What stands out on the surface of this target? A phenylalanine does, set where a loop gives way to a helix, with more greasy side chains beside it and charged ones at either end. The target is a three-helix bundle dimerization domain-containing protein from Mycobacteriales, and the binder is an 84-residue minibinder. Every structure and effect below comes from a computer model: the effects are plausible, but no experiment has checked them.

Target sequence: MPTIGEEALIDEVHQRLAQKYAHVSPSEVSAAVDAALMNFERSSIRDFVPLLVERRASAQLAKGGAAPAVASEPAVT

Starting binder sequence: SEKEKVRRAMRRIREMLDMLKEMYERVERMMEEELERKEREGELSEEERERIERRSERILSFIEDLIENLMKSYDKLYAYEKSL

Predicted structure:
């Protein structure tokens, strides 16, 4: 069950990730954070949830944050 | 008693989680200080920044995996303790 303090920390995660991934739409950032939160929805220890949420959401955004290069370099070895 | 054994195990896991959180925060601070120092000295290329961040990310990732596994163990004990 999330606490009031947890909600504030998750808001800070939103803000940090939105700044770090300013080139990503705000809705995509929010979706990544929400998806990560769902992974820990039933955890009884809540102290570490914001830490783990930020890590998971950041990893998801990093994988999706770089568009494939228009000229990929398959000939470069 | 079985309940007492379970509660002792839960306390030990909580102690380990607290220590891991402190280690995580310490690693973050060390990375930030190293980046700031190298930037002040004019020695922080993009390649060097990526190298420092990758090394720290590997350490942080290891700590996070331990934390997540311990949280899962705690949740199993929590459910078991309530069934007693």

Where does the starting binder sit? That phenylalanine is Phe48, and the binder lays two helices across it. From helix 1, Leu17 and Lys21 cover Phe48, Tyr24 covers Leu51, and Arg14 forms a salt bridge with Asp47. From helix 2, Ile67 and Met71 reach the greasy patch, Glu64 and Glu68 pair with Arg55 and Arg56, and Asp75 hydrogen-bonds to Ser44. This design is the first template. A mutant replaces it only when it is predicted to bind better.

## K21E/M71K

In the template, the binder's Lys21 lies against the target's Phe48, and its Met71 against Leu52. Is binding gained or reduced with K21E/M71K?

Reduced, and by a large margin in the prediction, so the template stays. The model finds no trustworthy placement for this mutant, so there are no new contacts to read. A likely factor is Lys71, which would put a charge where a greasy side chain met Leu52, but the pair can't be separated here.

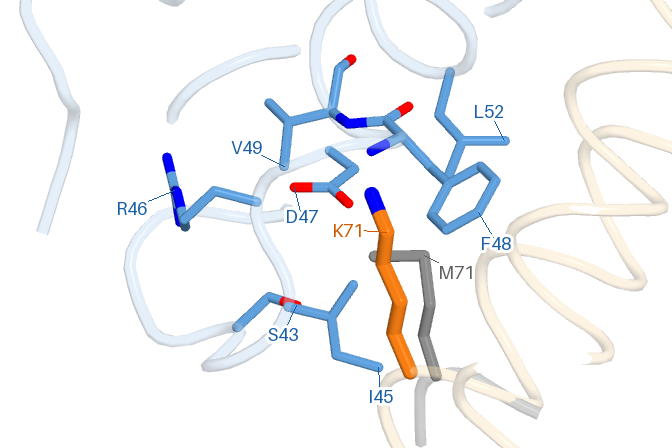
M71K laid onto the earlier design's pose, with the old side chain gray, the new one orange and target residues including Phe48 and Leu52 blue. In every panel, a dashed line is a polar contact in that particular model; a bond that most other predictions lack is treated as absent in the text.

## S61Y/E64Y

Ser61 of the binder hydrogen-bonds to the target's Arg55. Glu64 forms a salt bridge with Arg55 and also lies against it and Leu52. What's S61Y/E64Y likely to do to binding?

Likely nothing; the predicted change is negligible and the template stays. Tyr61 only grazes Arg55 and Ala59, while Tyr64 still covers Leu52 and Arg55. Perhaps the aromatic surface of Tyr64 makes up for the lost polar contacts, since a flat ring can rest well against an arginine.

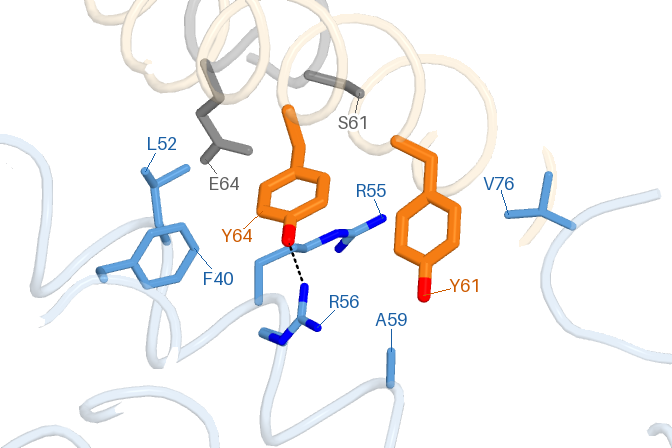
S61Y and E64Y beside target residues including Leu52, Arg55 and Ala59.

## S61Q

Here position 61 changes alone. Ser61 starts with its hydrogen bond to the target's Arg55. Would swapping the template for the S61Q mutant improve our hit against the target?

Yes, a plain improvement is predicted, and S61Q becomes the new template. Gln61 keeps the hydrogen bond to Arg55, and the binder's Glu68 now also touches Leu52. The likely reason is that glutamine is longer than serine but still polar, so it can reach Arg55 more easily.

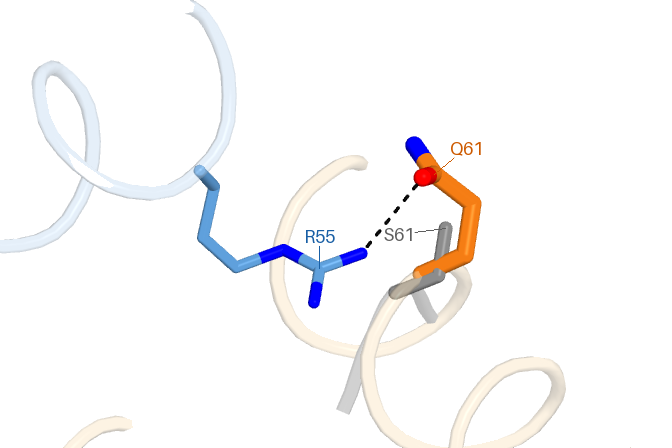
S61Q beside the target's Arg55.

## L17N/Y24E/L60N/E64Q

Four binder residues change at once. Leu17 covers Phe48, Tyr24 covers Leu51 and Arg55 and hydrogen-bonds to Arg55, Leu60 just grazes Arg55, and Glu64 holds its salt bridge to Arg55 while lying on Leu52. Could L17N/Y24E/L60N/E64Q cost the binder some of its grip on the target?

Yes, the predicted grip loosens badly, and the template stays. No reliable pose emerges, so no new contacts can be named. The set swaps three greasy or aromatic side chains for polar ones, which probably suits Phe48 and Leu51 poorly, though no single substitution can be blamed.

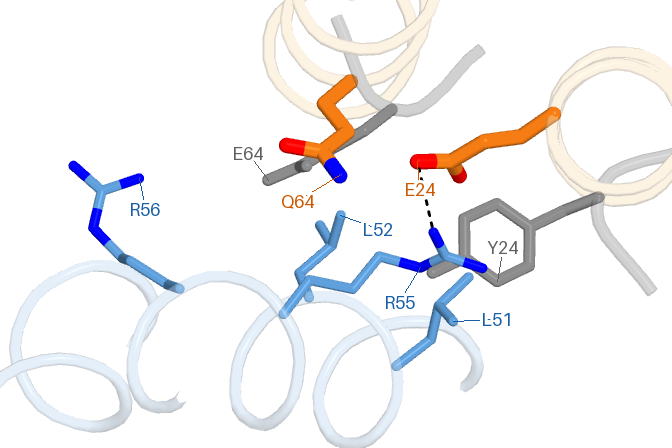
Y24E and E64Q beside the target's Leu51, Leu52, Arg55 and Arg56.

## D18N/E64Y/Y78L/E81Y

Asp18 of the binder grazes Phe48, Glu64 has its salt bridge to Arg55 and its packing on Leu52, Tyr78 rests on Ser44, and Glu81 has no lasting contact. Assess whether the D18N/E64Y/Y78L/E81Y mutant is likely to gain or lose affinity for the target.

Likely to gain affinity, plainly so in the prediction, and all four substitutions enter the template. Tyr64 still lies on Leu52 and Arg55, Asn18 still grazes Phe48, Leu78 touches Ser44 only lightly, and Tyr81 touches nothing steadily. Glu68 loses its contact with Leu52. One possible help is D18N, which removes a negative charge near the target's Asp47, but the four aren't tested apart.

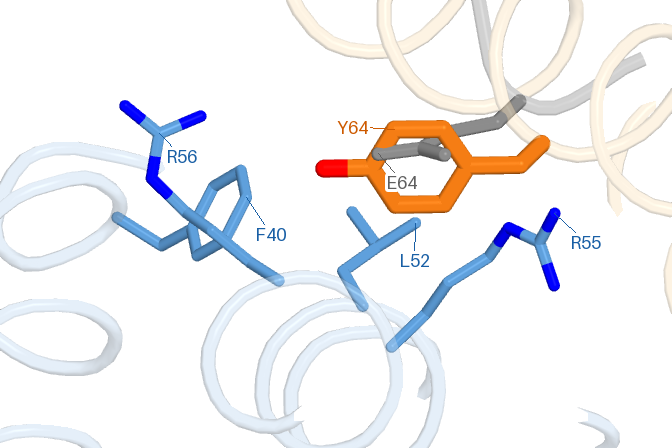
E64Y beside the target's Phe40, Leu52, Arg55 and Arg56.

## N18E/E28T/E68Q/Y74L

In the template, Asn18 grazes Phe48, Glu28 makes no lasting contact, Glu68 lies on Phe40 and forms a salt bridge with Arg56, and Tyr74 lies on Ile45. State whether N18E/E28T/E68Q/Y74L is favourable or unfavourable for binding.

Unfavourable, strongly so by prediction; the template stays. Glu18 covers Phe48 but sits close to Asp47, which carries the same charge. Gln68 touches Phe40 and Leu52 without the salt bridge, Leu74 keeps Ile45, and Thr28 touches nothing steadily. Charge repulsion at Asp47 and the lost pairing with Arg56 are both plausible causes, and the set can't say which matters more.

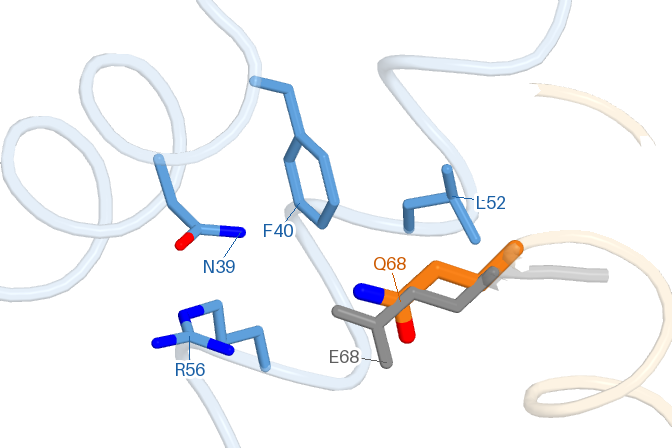
E68Q beside the target's Asn39, Phe40, Leu52 and Arg56.

## E53D

Glu53 of the binder has no lasting contact with the target. Is binding gained or reduced with E53D?

Neither; predicted binding is about unchanged, and the template stays. Asp53 has no steady contact either, though Lys21 now also touches Leu51. The substitution keeps the negative charge and shortens the side chain by one carbon, a small change at a spot the target hardly notices.

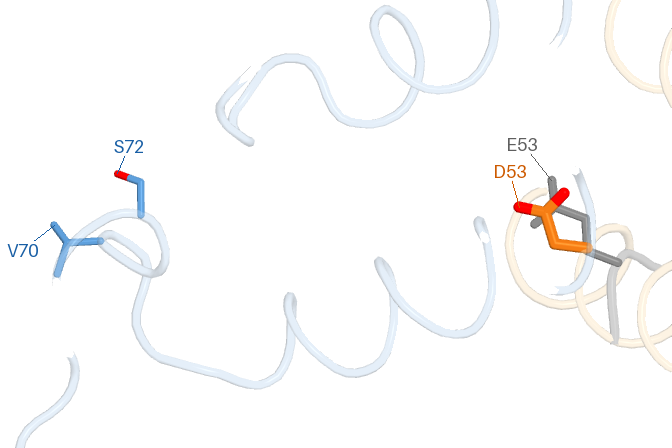
E53D beside the target's Val70 and Ser72.

## R14Q/L17R/N18D/L78A

Arg14 of the binder touches Ile45 and forms a salt bridge with Asp47. Leu17 covers Phe48, while Asn18 and Leu78 lightly touch Phe48 and Ser44. What's R14Q/L17R/N18D/L78A likely to do to binding?

Likely diminish it, and heavily; the template stays. The model can't place this mutant with confidence. Gln14 has no charge to pair with Asp47, and Arg17 would bring a charge to greasy Phe48, so either could plausibly hurt, but their shares are unknown.

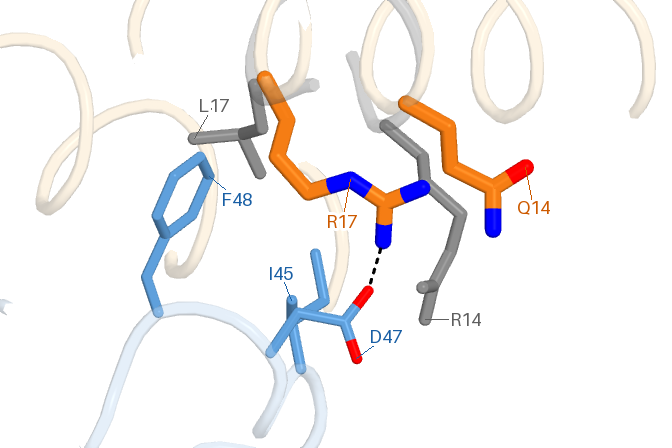
R14Q and L17R beside the target's Ile45, Asp47 and Phe48.

## M71E

Met71 of the binder lies against the target's Leu52, and this time it changes alone. Would swapping the template for the M71E mutant improve our hit against the target?

No, a severe setback is predicted, and the template stays. Glu71 hydrogen-bonds to Ser43 but gives up Leu52. The likely reason is that one polar contact doesn't repay the cost of putting a charged side chain in a greasy patch.

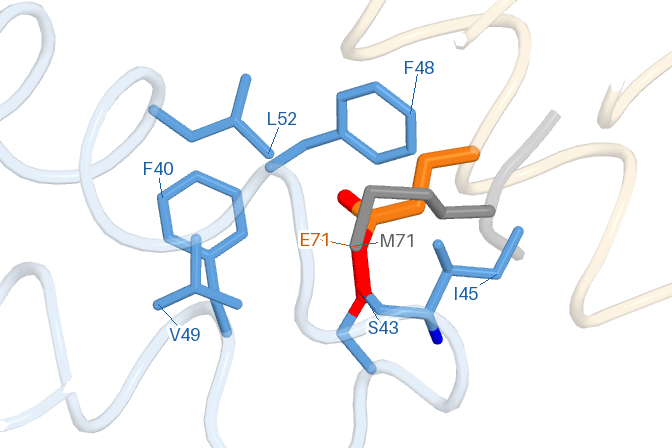
M71E beside target residues including Phe40, Ser43, Phe48 and Leu52.

## L17A/E57R/L60V/I67L

Leu17 of the binder covers Phe48, Glu57 forms a salt bridge with Arg55, Leu60 grazes Arg55, and Ile67 lies on Leu52. Could L17A/E57R/L60V/I67L cost the binder some of its grip on the target?

Yes, much of it, by prediction; the template stays. Ala17 still touches Phe48, Leu67 reaches both Phe48 and Leu52, and Asn18 now covers Phe48 too. Arg57 and Val60 hold nothing steadily. With the greasy contacts largely kept, the lost salt bridge to Arg55 is a reasonable suspect, along with the smaller side chain at 17.

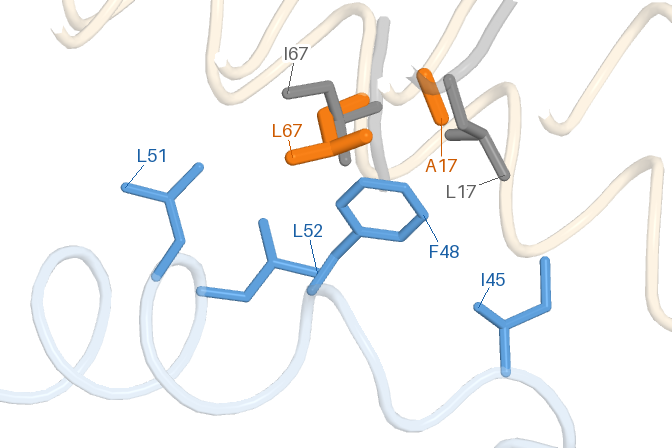
L17A and I67L beside the target's Ile45, Phe48, Leu51 and Leu52.

## E28K

Glu28 of the binder has no lasting contact with the target. Assess whether the E28K mutant is likely to gain or lose affinity for the target.

Likely to lose affinity, and by a large margin; the template stays. Lys28 has no steady contact either, so the contacts don't explain the result. The substitution reverses a charge, but how that would weaken binding isn't visible here.

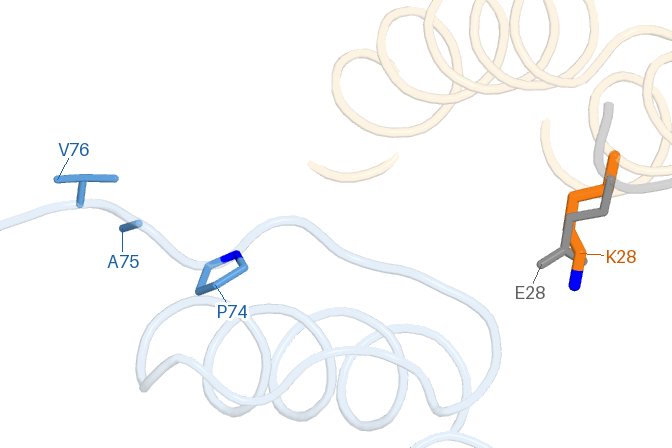
E28K beside the target's Pro74, Ala75 and Val76.

## E32N/R49K/E53S/Q61R

Of these binder residues, Gln61 matters most at the interface, with packing and a hydrogen bond on Arg55. Arg49 grazes Val70, and Glu32 and Glu53 touch nothing steadily. State whether E32N/R49K/E53S/Q61R is favourable or unfavourable for binding.

Unfavourable, a plain loss in the prediction, and the template stays. Arg61 only grazes Arg55, and the other three new residues have no lasting contact. Two positive charges facing each other probably make position 61 a poor place for arginine, though the other substitutions may contribute.

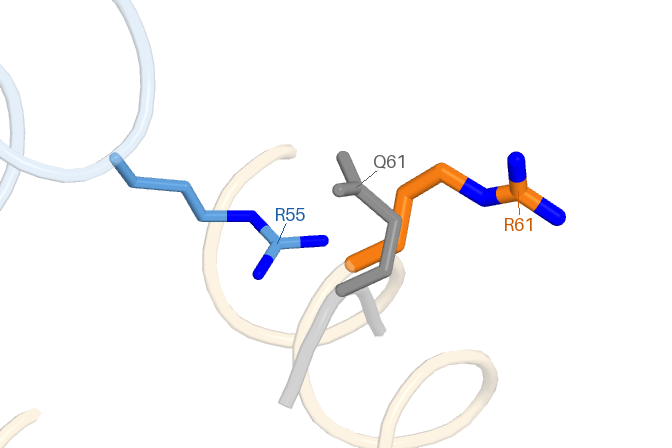
Q61R beside the target's Arg55.

## I67M/L78Y

Ile67 of the binder lies on Leu52, and Leu78 barely reaches Ser44. Is binding gained or reduced with I67M/L78Y?

Gained, plainly, in the prediction, so both substitutions join the template, and position 78 is tyrosine again as in the starting design. Met67 covers Phe48 as well as Leu52, and Tyr78 rests on Ser44. Elsewhere, Asn18 covers Phe48, Tyr64 hydrogen-bonds to Arg56, and Glu68 hydrogen-bonds to Asn39. Methionine's long, flexible, greasy side chain probably suits this patch, but the two substitutions share the credit.

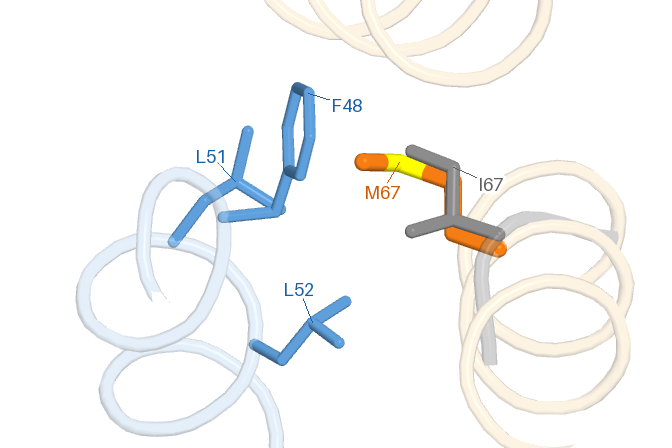
I67M beside the target's Phe48, Leu51 and Leu52.

## L17I/D75Y

Leu17 of the binder covers Phe48. Asp75 touches Ser43 and hydrogen-bonds to both the backbone and the side chain of Ser44. What's L17I/D75Y likely to do to binding?

Likely diminish it, by a large margin; the template stays. No dependable pose results. Since L17I keeps a greasy side chain of the same size, the loss of Asp75 and its hydrogen bonds looks the likelier cause, but the pair isn't split.

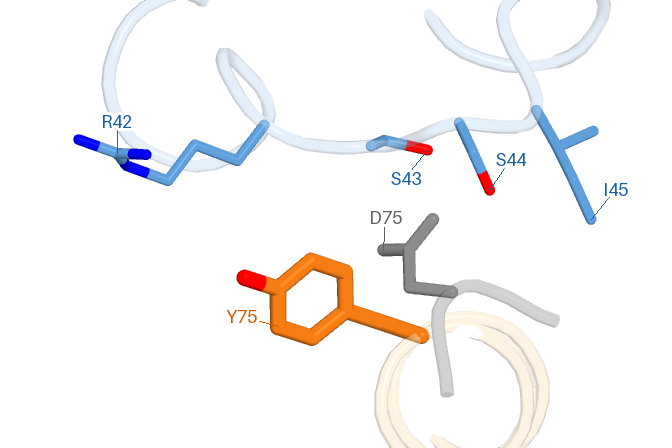
D75Y beside the target's Arg42, Ser43, Ser44 and Ile45.

## K21E

Lys21 of the binder lies on Phe48 and Leu51, and here it changes alone. Would swapping the template for the K21E mutant improve our hit against the target?

No, it's a lateral change in the prediction, and the template stays. Glu21 lies on the same two residues. Probably the contact depends more on the side chain's carbon portion than on the charge at its tip.

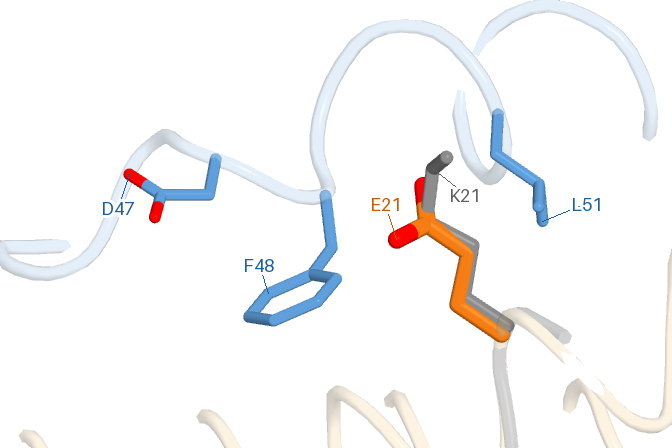
K21E beside the target's Asp47, Phe48 and Leu51.

## E57V/L60I

Glu57 of the binder forms a salt bridge with Arg55, which Leu60 only grazes. Could E57V/L60I cost the binder some of its grip on the target?

Yes, a great deal of it, by prediction; the template stays. Val57 just grazes Arg55 and Ile60 lies on it, while Gln61 loses both its hydrogen bond and its packing there. Met71 gains Phe40. Greasy contact is probably a poor substitute for a negative charge beside Arg55.

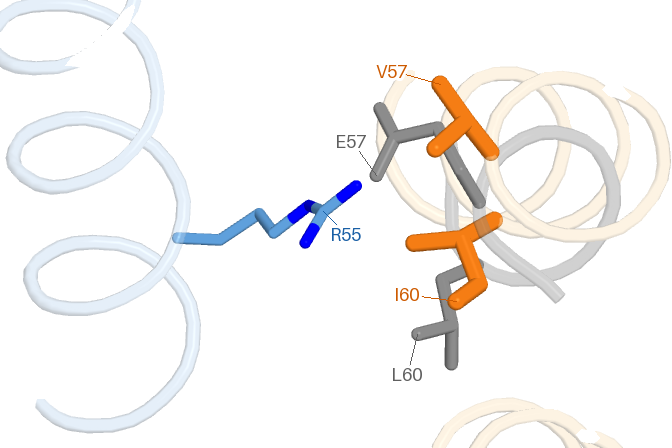
E57V and L60I beside the target's Arg55.

## The best design, and what this target wants

Which design comes out ahead? It is the template that took in I67M/L78Y, and it is predicted to bind far better than the starting design, from which it differs by D18N, S61Q, E64Y, I67M and E81Y.

Best design sequence: SEKEKVRRAMRRIREMLNMLKEMYERVERMMEEELERKEREGELSEEERERIERRSERILQFIYDLMENLMKSYDKLYAYYKSL

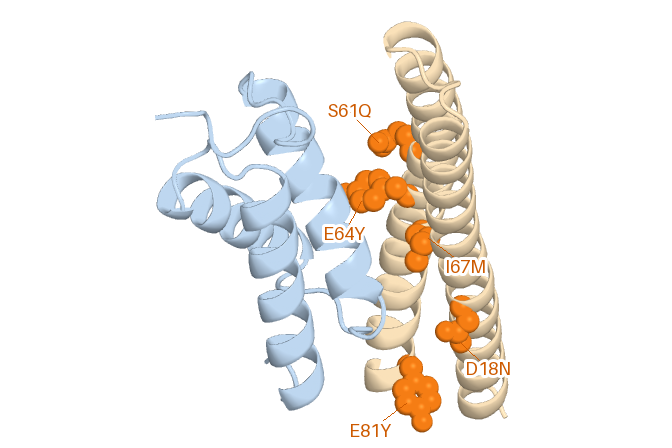
The whole final complex, with the target pale blue, the binder pale orange and the side chains that differ from the start shown as orange spheres.

What does the greasy patch ask for? The predictions favor a greasy side chain at position 71: glutamate alone does great harm there, and lysine fails in a pair. Methionine at 67 and leucine at 17 fit the same pattern around Phe48 and Leu52, though neither is tested alone. Position 21 takes lysine or glutamate equally well.

What do the arginines ask for? Glutamine at 61 is the clearest gain, since it improves the prediction by itself. Glutamate at 57 and 68 pairs with Arg55 and Arg56, and every set that removes either one does badly. Tyrosine at 64 is at least tolerated, and belongs to one improved set.

And the loop end? Arg14 for Asp47 and Asp75 for Ser44 look worth keeping, though each was changed only alongside others.

What is best avoided? Charge in the greasy patch at 71, extra negative charge near Asp47, positive charge facing Arg55, and lysine at 28, where the predicted harm is large but unexplained.